The target was subunit A of DNA gyrase from Nocardioides, or possibly one domain of it. Its site was a largely helical surface, with hydrophobic side chains set among charged ones.

Target sequence: MTFGRSVNDVRNDLRNAQEYIQVIEAILVAANDAHGVLDVVLLASGQPAARRALEEQYGLTEMQATAVLDMQLGRLNAVDVAEFERHYQELVERVATLTAELAAR

The starting design was a 67-residue minibinder: SEREIRALERELGGLREEEADLNEELEELEADGGADPEDIEAVKDQIAEVLRNRVAAKEAVIDLSMQ

Predicted complex (target, then binder):
């Protein structure tokens, strides 16, 4: 319940949930075109160039491209991808709940 | 666990504050026409490191939440 939580705590939870959604979106972009992502990285002249190329080619933010470069390759297996998709939906529902809580205050 | 997630989220809060401080420092250096380019580059490197740490913390929360 939000009764014992400050407005700032709820705002921080909402910000965190929105950021987790953005990270999972980036992971799923990589899962849907893993070969393309790897090709971009292999052709890049260094990590900053790889990040910028991912931003440009996949429409990712700087944070999202960093998440793709930082993720463990082994997380792209089918079981983990399905769990990322499930968790994405849970976070969407959580954002809706937190947004409603802020509106009621 | 929920305790671990809350600890990581507190770390995220601290990293956001650090990033805000570094961005302010960078803004001051870039506004100074006499600033040493090496000082500007050092602050940009620090900002990049903070970004990587924020991303790592978010990924850790996601992993814990999926357990």
């Amino acid at each position: 319940m939000t009764f014992g939580r400050s407005v700032n705590d709820v705002r921080n939870d909402l910000r965190n949930a929105q950021e987790y959604i953005q990270v999972i979106e980036a992971i799923l972009v990589a899962a849907n075109d893993a070969h393309g992502v790897l090709d971009v990285v292999l052709l890049a002249s260094g990590q900053p160039a790889a990040r910028r190329a991912l931003e440009e080619q996949y429409g990712l933010t700087e944070m999202q491209a960093t998440a793709v470069l930082d993720m463990q390759l082994g997380r792209l297996n089918a079981v983990d991808v399905a769990e990322f998709e499930r968790h994405y939906q849970e976070l969407v529902e959580r954002v809706a709940t937190l947004t409603a809580e802020l509106a009621a205050r | 666990s929920e305790r671990e997630i809350r600890a990581l989220e507190r770390e995220l809060g601290g990293l956001r504050e650090e990033e805000a401080d570094l961005n302010e420092e960078l803004e001051e250096l870039e506004a100074d026409g006499g600033a040493d380019p090496e000082d500007i580059e050092a602050v940009k490197d620090q900002i990049a490191e903070v970004l990587r740490n924020r991303v790592a913390a978010k990924e850790a929360v996601i992993d814990l939440s999926m357990q």

Every structure and every verdict on binding here came from computation, not measurement.

At the start, helix 2 of the binder supplied most of the interface. Its L51 and V55 lay around target M63, its K58, V61 and I62 gathered around target Y20, and its M66 rested on target E83, F84 and H87. Binder R54 and K58 formed salt bridges with target E19, as binder D63 did with target R75. From helix 1, E9 and L12 met target Y20, and R16 reached target E19. Each round was built on the best design so far, the incumbent, and compared with it. All changes were in the binder.

In round 1, the call for E9A with R54H was that predicted binding went sharply down. Alanine lost the hydrogen bond to target Y20 and most of the packing on target N16, while histidine gave up the salt bridge to target E19. The cost could not be assigned to either change alone.

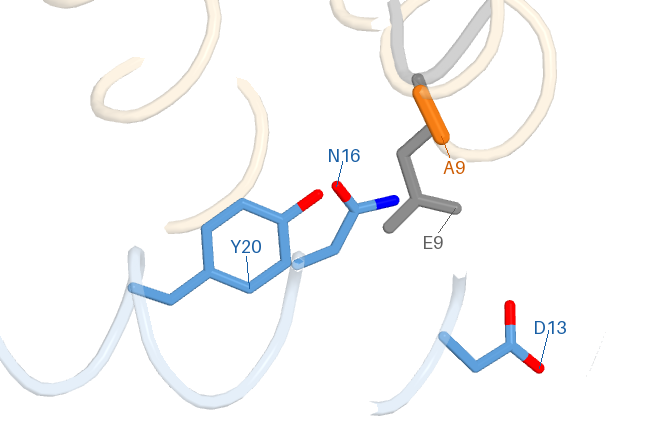
E9A beside target D13, N16 and Y20, with the old side chain gray, the new one orange and target residues blue. Throughout, dashed lines are the polar contacts of just the one model drawn; the text counts only contacts that most of the models share.

Round 2 paired R16F with E59D, and the predicted effect on binding was unfavorable. Phenylalanine still lay against target R15 but could not replace arginine's polar bonds to target N16 and E19. The shorter D59 withdrew from target A67, D70 and M71, which the glutamate had only grazed. Either change could have been responsible.

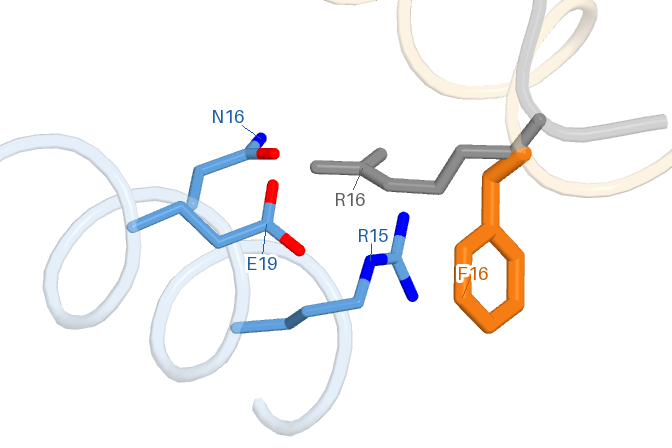
R16F with target R15, N16 and E19.

In round 3, L51P was predicted to weaken binding. Leucine had rested against target E62 and M63, whereas proline held no lasting contact. Lacking a backbone amide hydrogen, proline may also have disturbed helix 2.

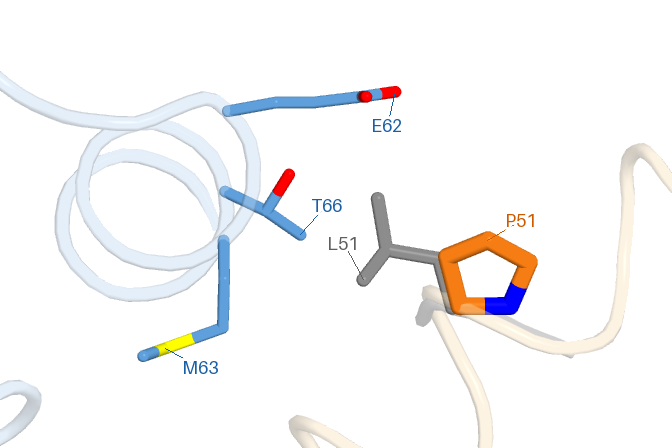
L51P with target E62, M63 and T66.

The R16A and S65T variant of round 4 showed essentially unchanged binding in the model and was not kept. Alanine shed the contacts with target R15, N16 and E19, while threonine gained a hydrogen bond to target H87. Either these effects offset each other, or the arginine was worth little, perhaps because its salt bridge came with repulsion from target R15.

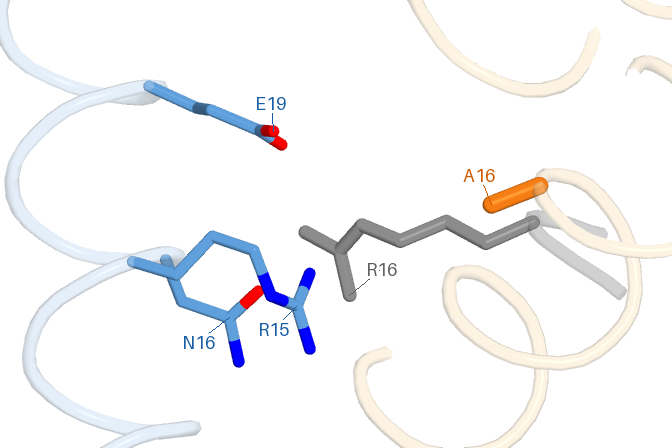
R16A with target R15, N16 and E19.

Round 5 examined V55H, and predicted binding was diminished. Valine had fitted against target M63, T66 and A67, and histidine lost T66. Binder L51 also came off target E62 and M63, and binder I62 off target F84, suggesting that the larger, more polar ring unsettled packing along the helix.

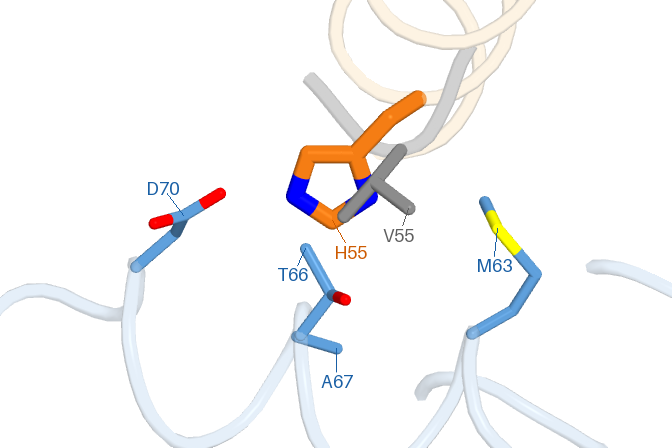
V55H with target M63, T66, A67 and D70.

For R52Y with V61Y in round 6, the computed call was a steep fall in binding. Binder Y52 gained packing and a hydrogen bond with target D70, and binder Y61 stayed on target Y20. However, binder E9 and I62 both lost their hold on that target tyrosine. Crowding by the larger ring at 61 was a plausible cause, though it was not tested alone.

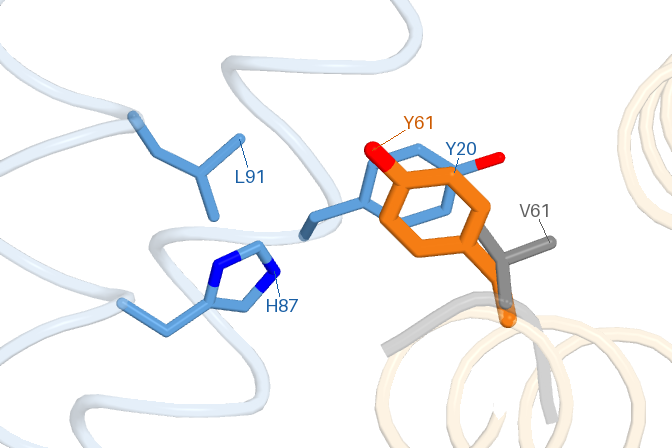
V61Y with target Y20, H87 and L91.

Round 7 combined E9Y and K58I, with an unfavorable effect on predicted binding. Binder Y9 stayed against target N16 but lost the hydrogen bond to target Y20. Isoleucine reached target M63, yet also left Y20 and could not pair with the charge of target E19. A new salt bridge from binder E59 to target R75 apparently did not make up the difference.

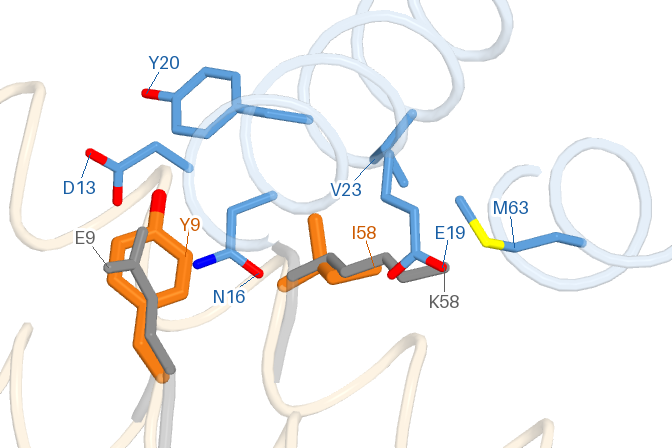
K58I and E9Y with target D13, N16, E19, Y20, V23 and M63.

In round 8, R16K left predicted binding about as it was, and the incumbent stayed. Lysine kept the salt bridge to target E19 and dropped the contacts with target R15 and N16, which therefore seemed to offer little net benefit.

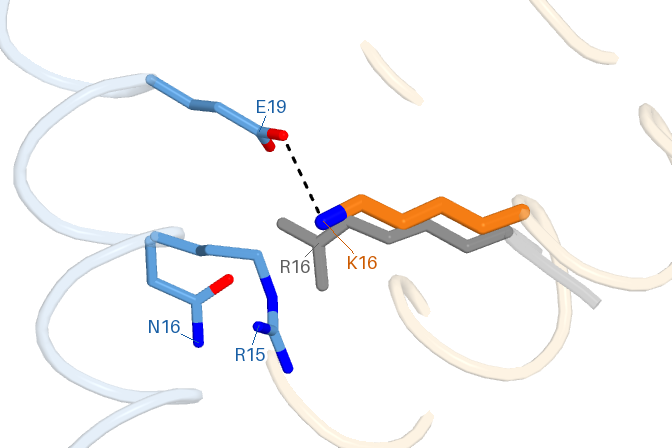
R16K with target R15, N16 and E19.

The E9A and R16P variant of round 9 showed greatly reduced binding in the prediction. It could not be placed reliably on the target, so no contacts could explain the result. Proline may have disrupted helix 1, and alanine lacked the group that had bonded to target Y20.

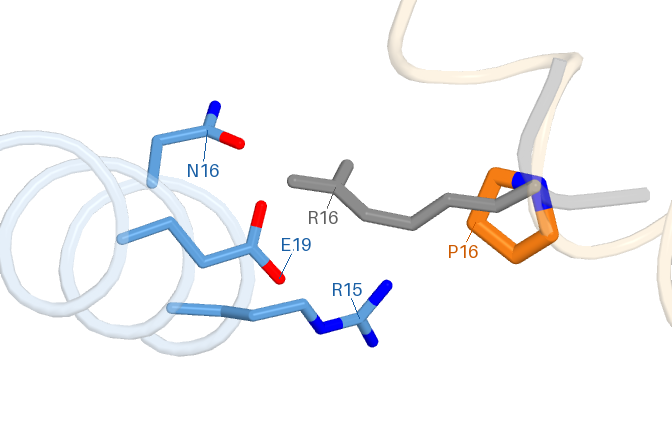
R16P laid onto the incumbent's pose, with target R15, N16 and E19.

Round 10 examined S65R, which diminished predicted binding. Serine had only brushed target H87, whereas arginine lay against it. The added contact did not explain the decline.

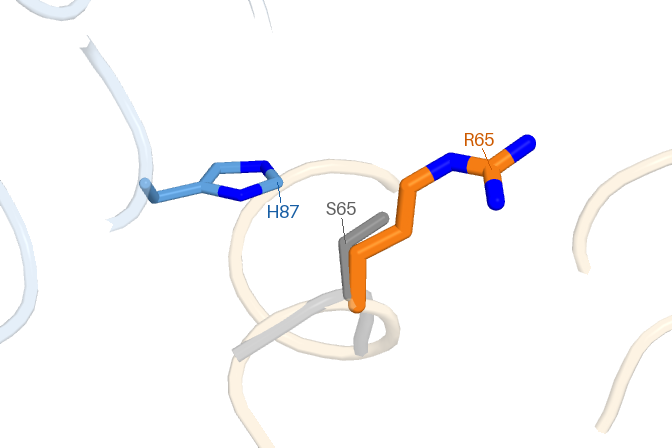
S65R with target H87.

In round 11, the call for A48D with L51M was that predicted binding went up, and the variant became the incumbent. Where alanine had made no lasting contact, aspartate formed a salt bridge with target R51. Methionine kept target E62 and traded target M63 for T66. The new charge pair plausibly helped, even with binder R52 now near the same target arginine, but this round did not separate the changes.

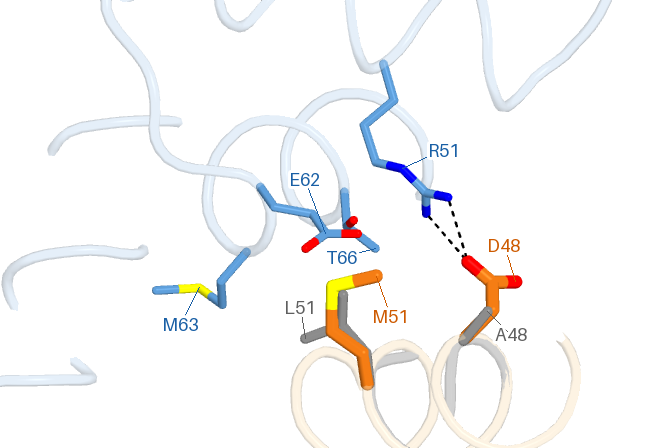
L51M and A48D with target R51, E62, M63 and T66.

Round 12 brought K58F with I62L, and the modelled effect on binding was strongly unfavorable. Phenylalanine preserved lysine's packing but not its salt bridge to target E19. Leucine kept target I24 while losing target Y20, V23 and F84. Hydrophobicity alone seemed insufficient here, with charge at 58, shape at 62 or both likely to matter.

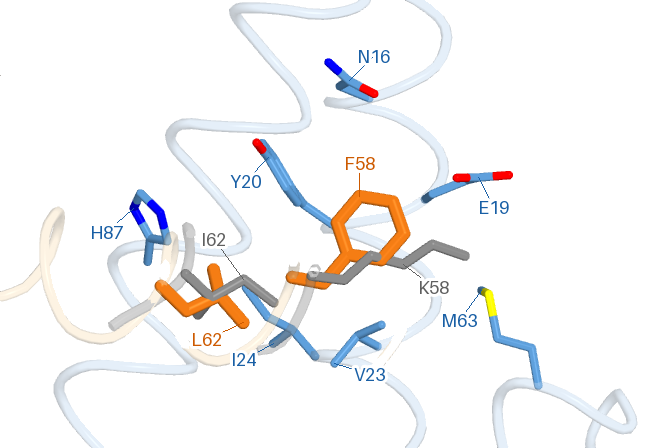
K58F and I62L with target residues including E19, Y20, V23 and I24.

In round 13, R54I strengthened predicted binding and was carried forward. It exchanged a salt bridge with target E19 for nonpolar packing against target M63. Binder R16 and K58 already paired with that glutamate, so covering the methionine was probably worth more. In hindsight, the loss of this bridge was unlikely to explain round 1 by itself.

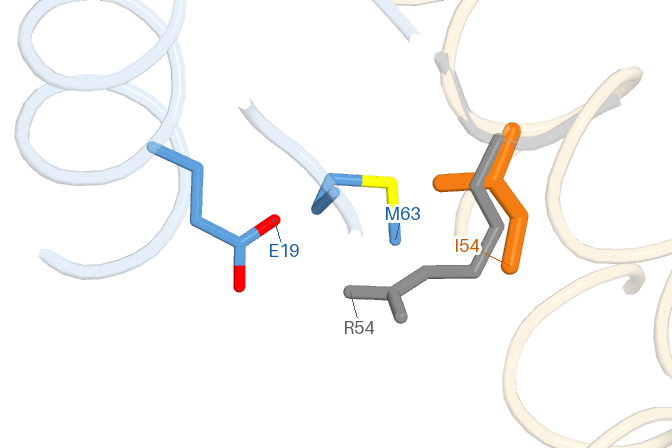
R54I with target E19 and M63.

The N23R and A57V variant of round 14 showed improved binding in the model and took over as incumbent. Arginine reached from a previously unengaged position on helix 1 to form a salt bridge with target E62, while binder L12 eased off target Y20. Neither alanine nor valine at 57 engaged the target. The bridge was the likelier explanation, although an effect of valine within the binder remained possible.

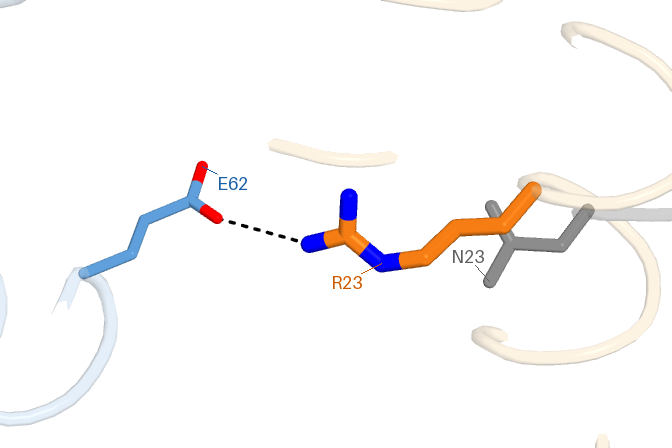
N23R with target E62.

For E9K with K58S in round 15, the computed call was a large drop in binding. Lysine at 9 removed the like-charge pairing with target D13 but lost the hydrogen bond to target Y20. Serine at 58 still touched that tyrosine but fell short of target E19 and V23. As in round 7, the two positions could not be judged separately.

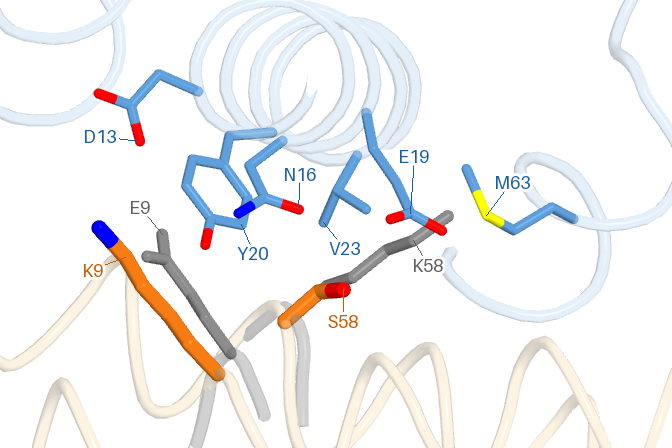
K58S and E9K with target D13, N16, E19, Y20, V23 and M63.

Round 16 tried R16Q, whose predicted effect on binding was essentially null, and it was not adopted. Glutamine replaced arginine's contacts with a hydrogen bond to target E19, further evidence that this position did not need a positive charge.

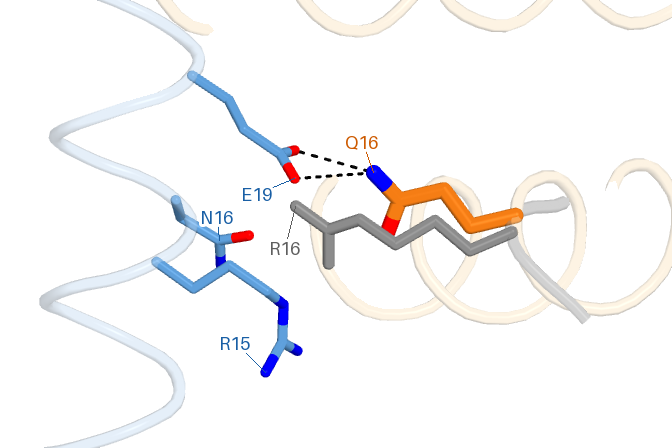
R16Q with target R15, N16 and E19.

In round 17, R16S with M66R severely weakened predicted binding. Serine lost touch with the target. Arginine at 66 left target E83 and F84 and gained a salt bridge to target D80, but sat near the positive target R75. Since position 16 had tolerated several substitutions, replacing the methionine was the more probable cause.

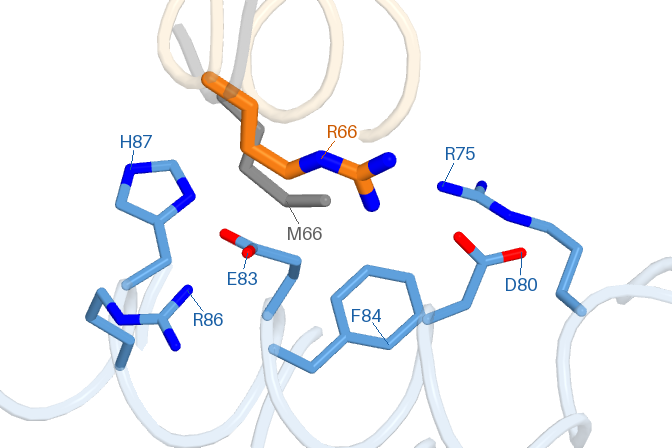
M66R with target R75, D80, E83, F84, R86 and H87.

The M51L variant of round 18 showed about the same computed binding, so methionine stayed. In this background both side chains lay against target E62 and M63. The reversion pointed to A48D as the likely source of the gain in round 11.

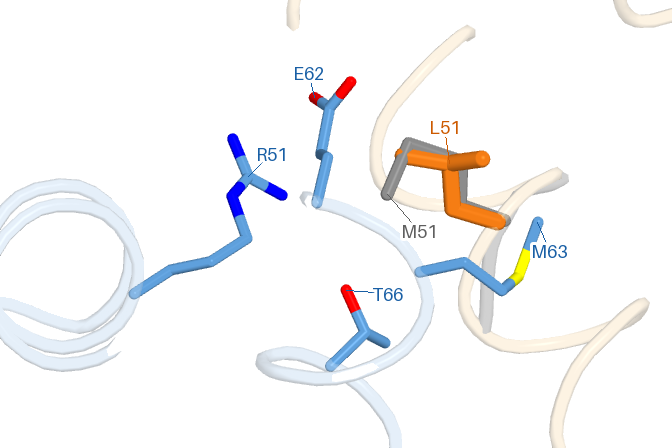
M51L with target R51, E62, M63 and T66.

Round 19 examined L12R with E19D, and predicted binding was greatly diminished. Arginine formed hydrogen bonds to target N16 and Y20, which leucine had only skimmed, while binder R16 lost its packing on target R15 and its bond to target N16. Shortening the binder's own E19 removed a faint contact with target M63. The new arginine may have displaced its neighbor, but the contacts did not account for so large a loss.

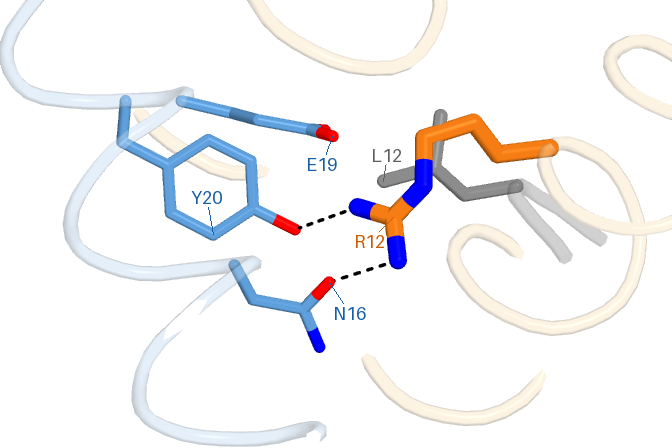
L12R with target N16, E19 and Y20.

The best design overall was the incumbent from round 14, carrying N23R, A48D, L51M, R54I and A57V. It was predicted to bind far better than the start, with a confidently modelled interface.

Final sequence: SEREIRALERELGGLREEEADLREELEELEADGGADPEDIEAVKDQIDEVMRNIVAVKEAVIDLSMQ

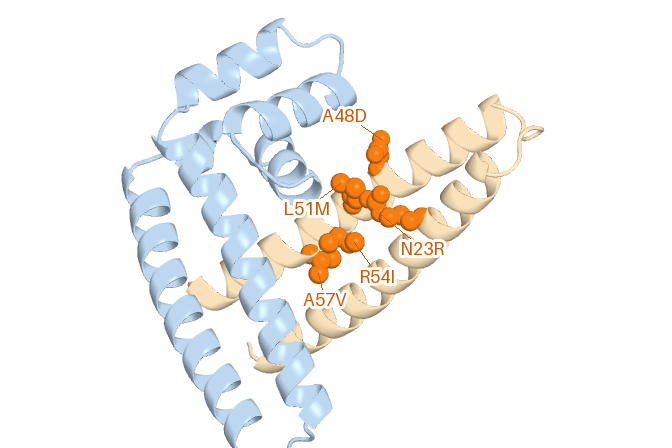
The whole final complex, with the target pale blue, the binder pale orange and side chains that differ from the start as orange spheres.

The predictions favored a binder whose helix 2 laid closely fitted hydrophobic side chains along the site. That meant leucine or methionine at 51, isoleucine at 54 and valine at 55 around target M63, then V61 and I62 on target Y20, and M66 on target F84. They also favored keeping binder K58, which both packed and paired with target E19, and binder E9, which bonded to target Y20. The evidence for positions 9, 58, 61, 62 and 66 came only from paired changes.

Around that core, the predictions favored complementary charges, with binder D48 facing target R51 and binder R23 facing target E62. Binder R52 and D63 also ended up paired with target D70 and R75 respectively, though their worth was not isolated. Position 16 was permissive, accepting lysine or glutamine. The predictions argued against proline in the helices, histidine at 55 and arginine at 65 and, less certainly, against a bulky ring at 61 or arginine at 12 or 66.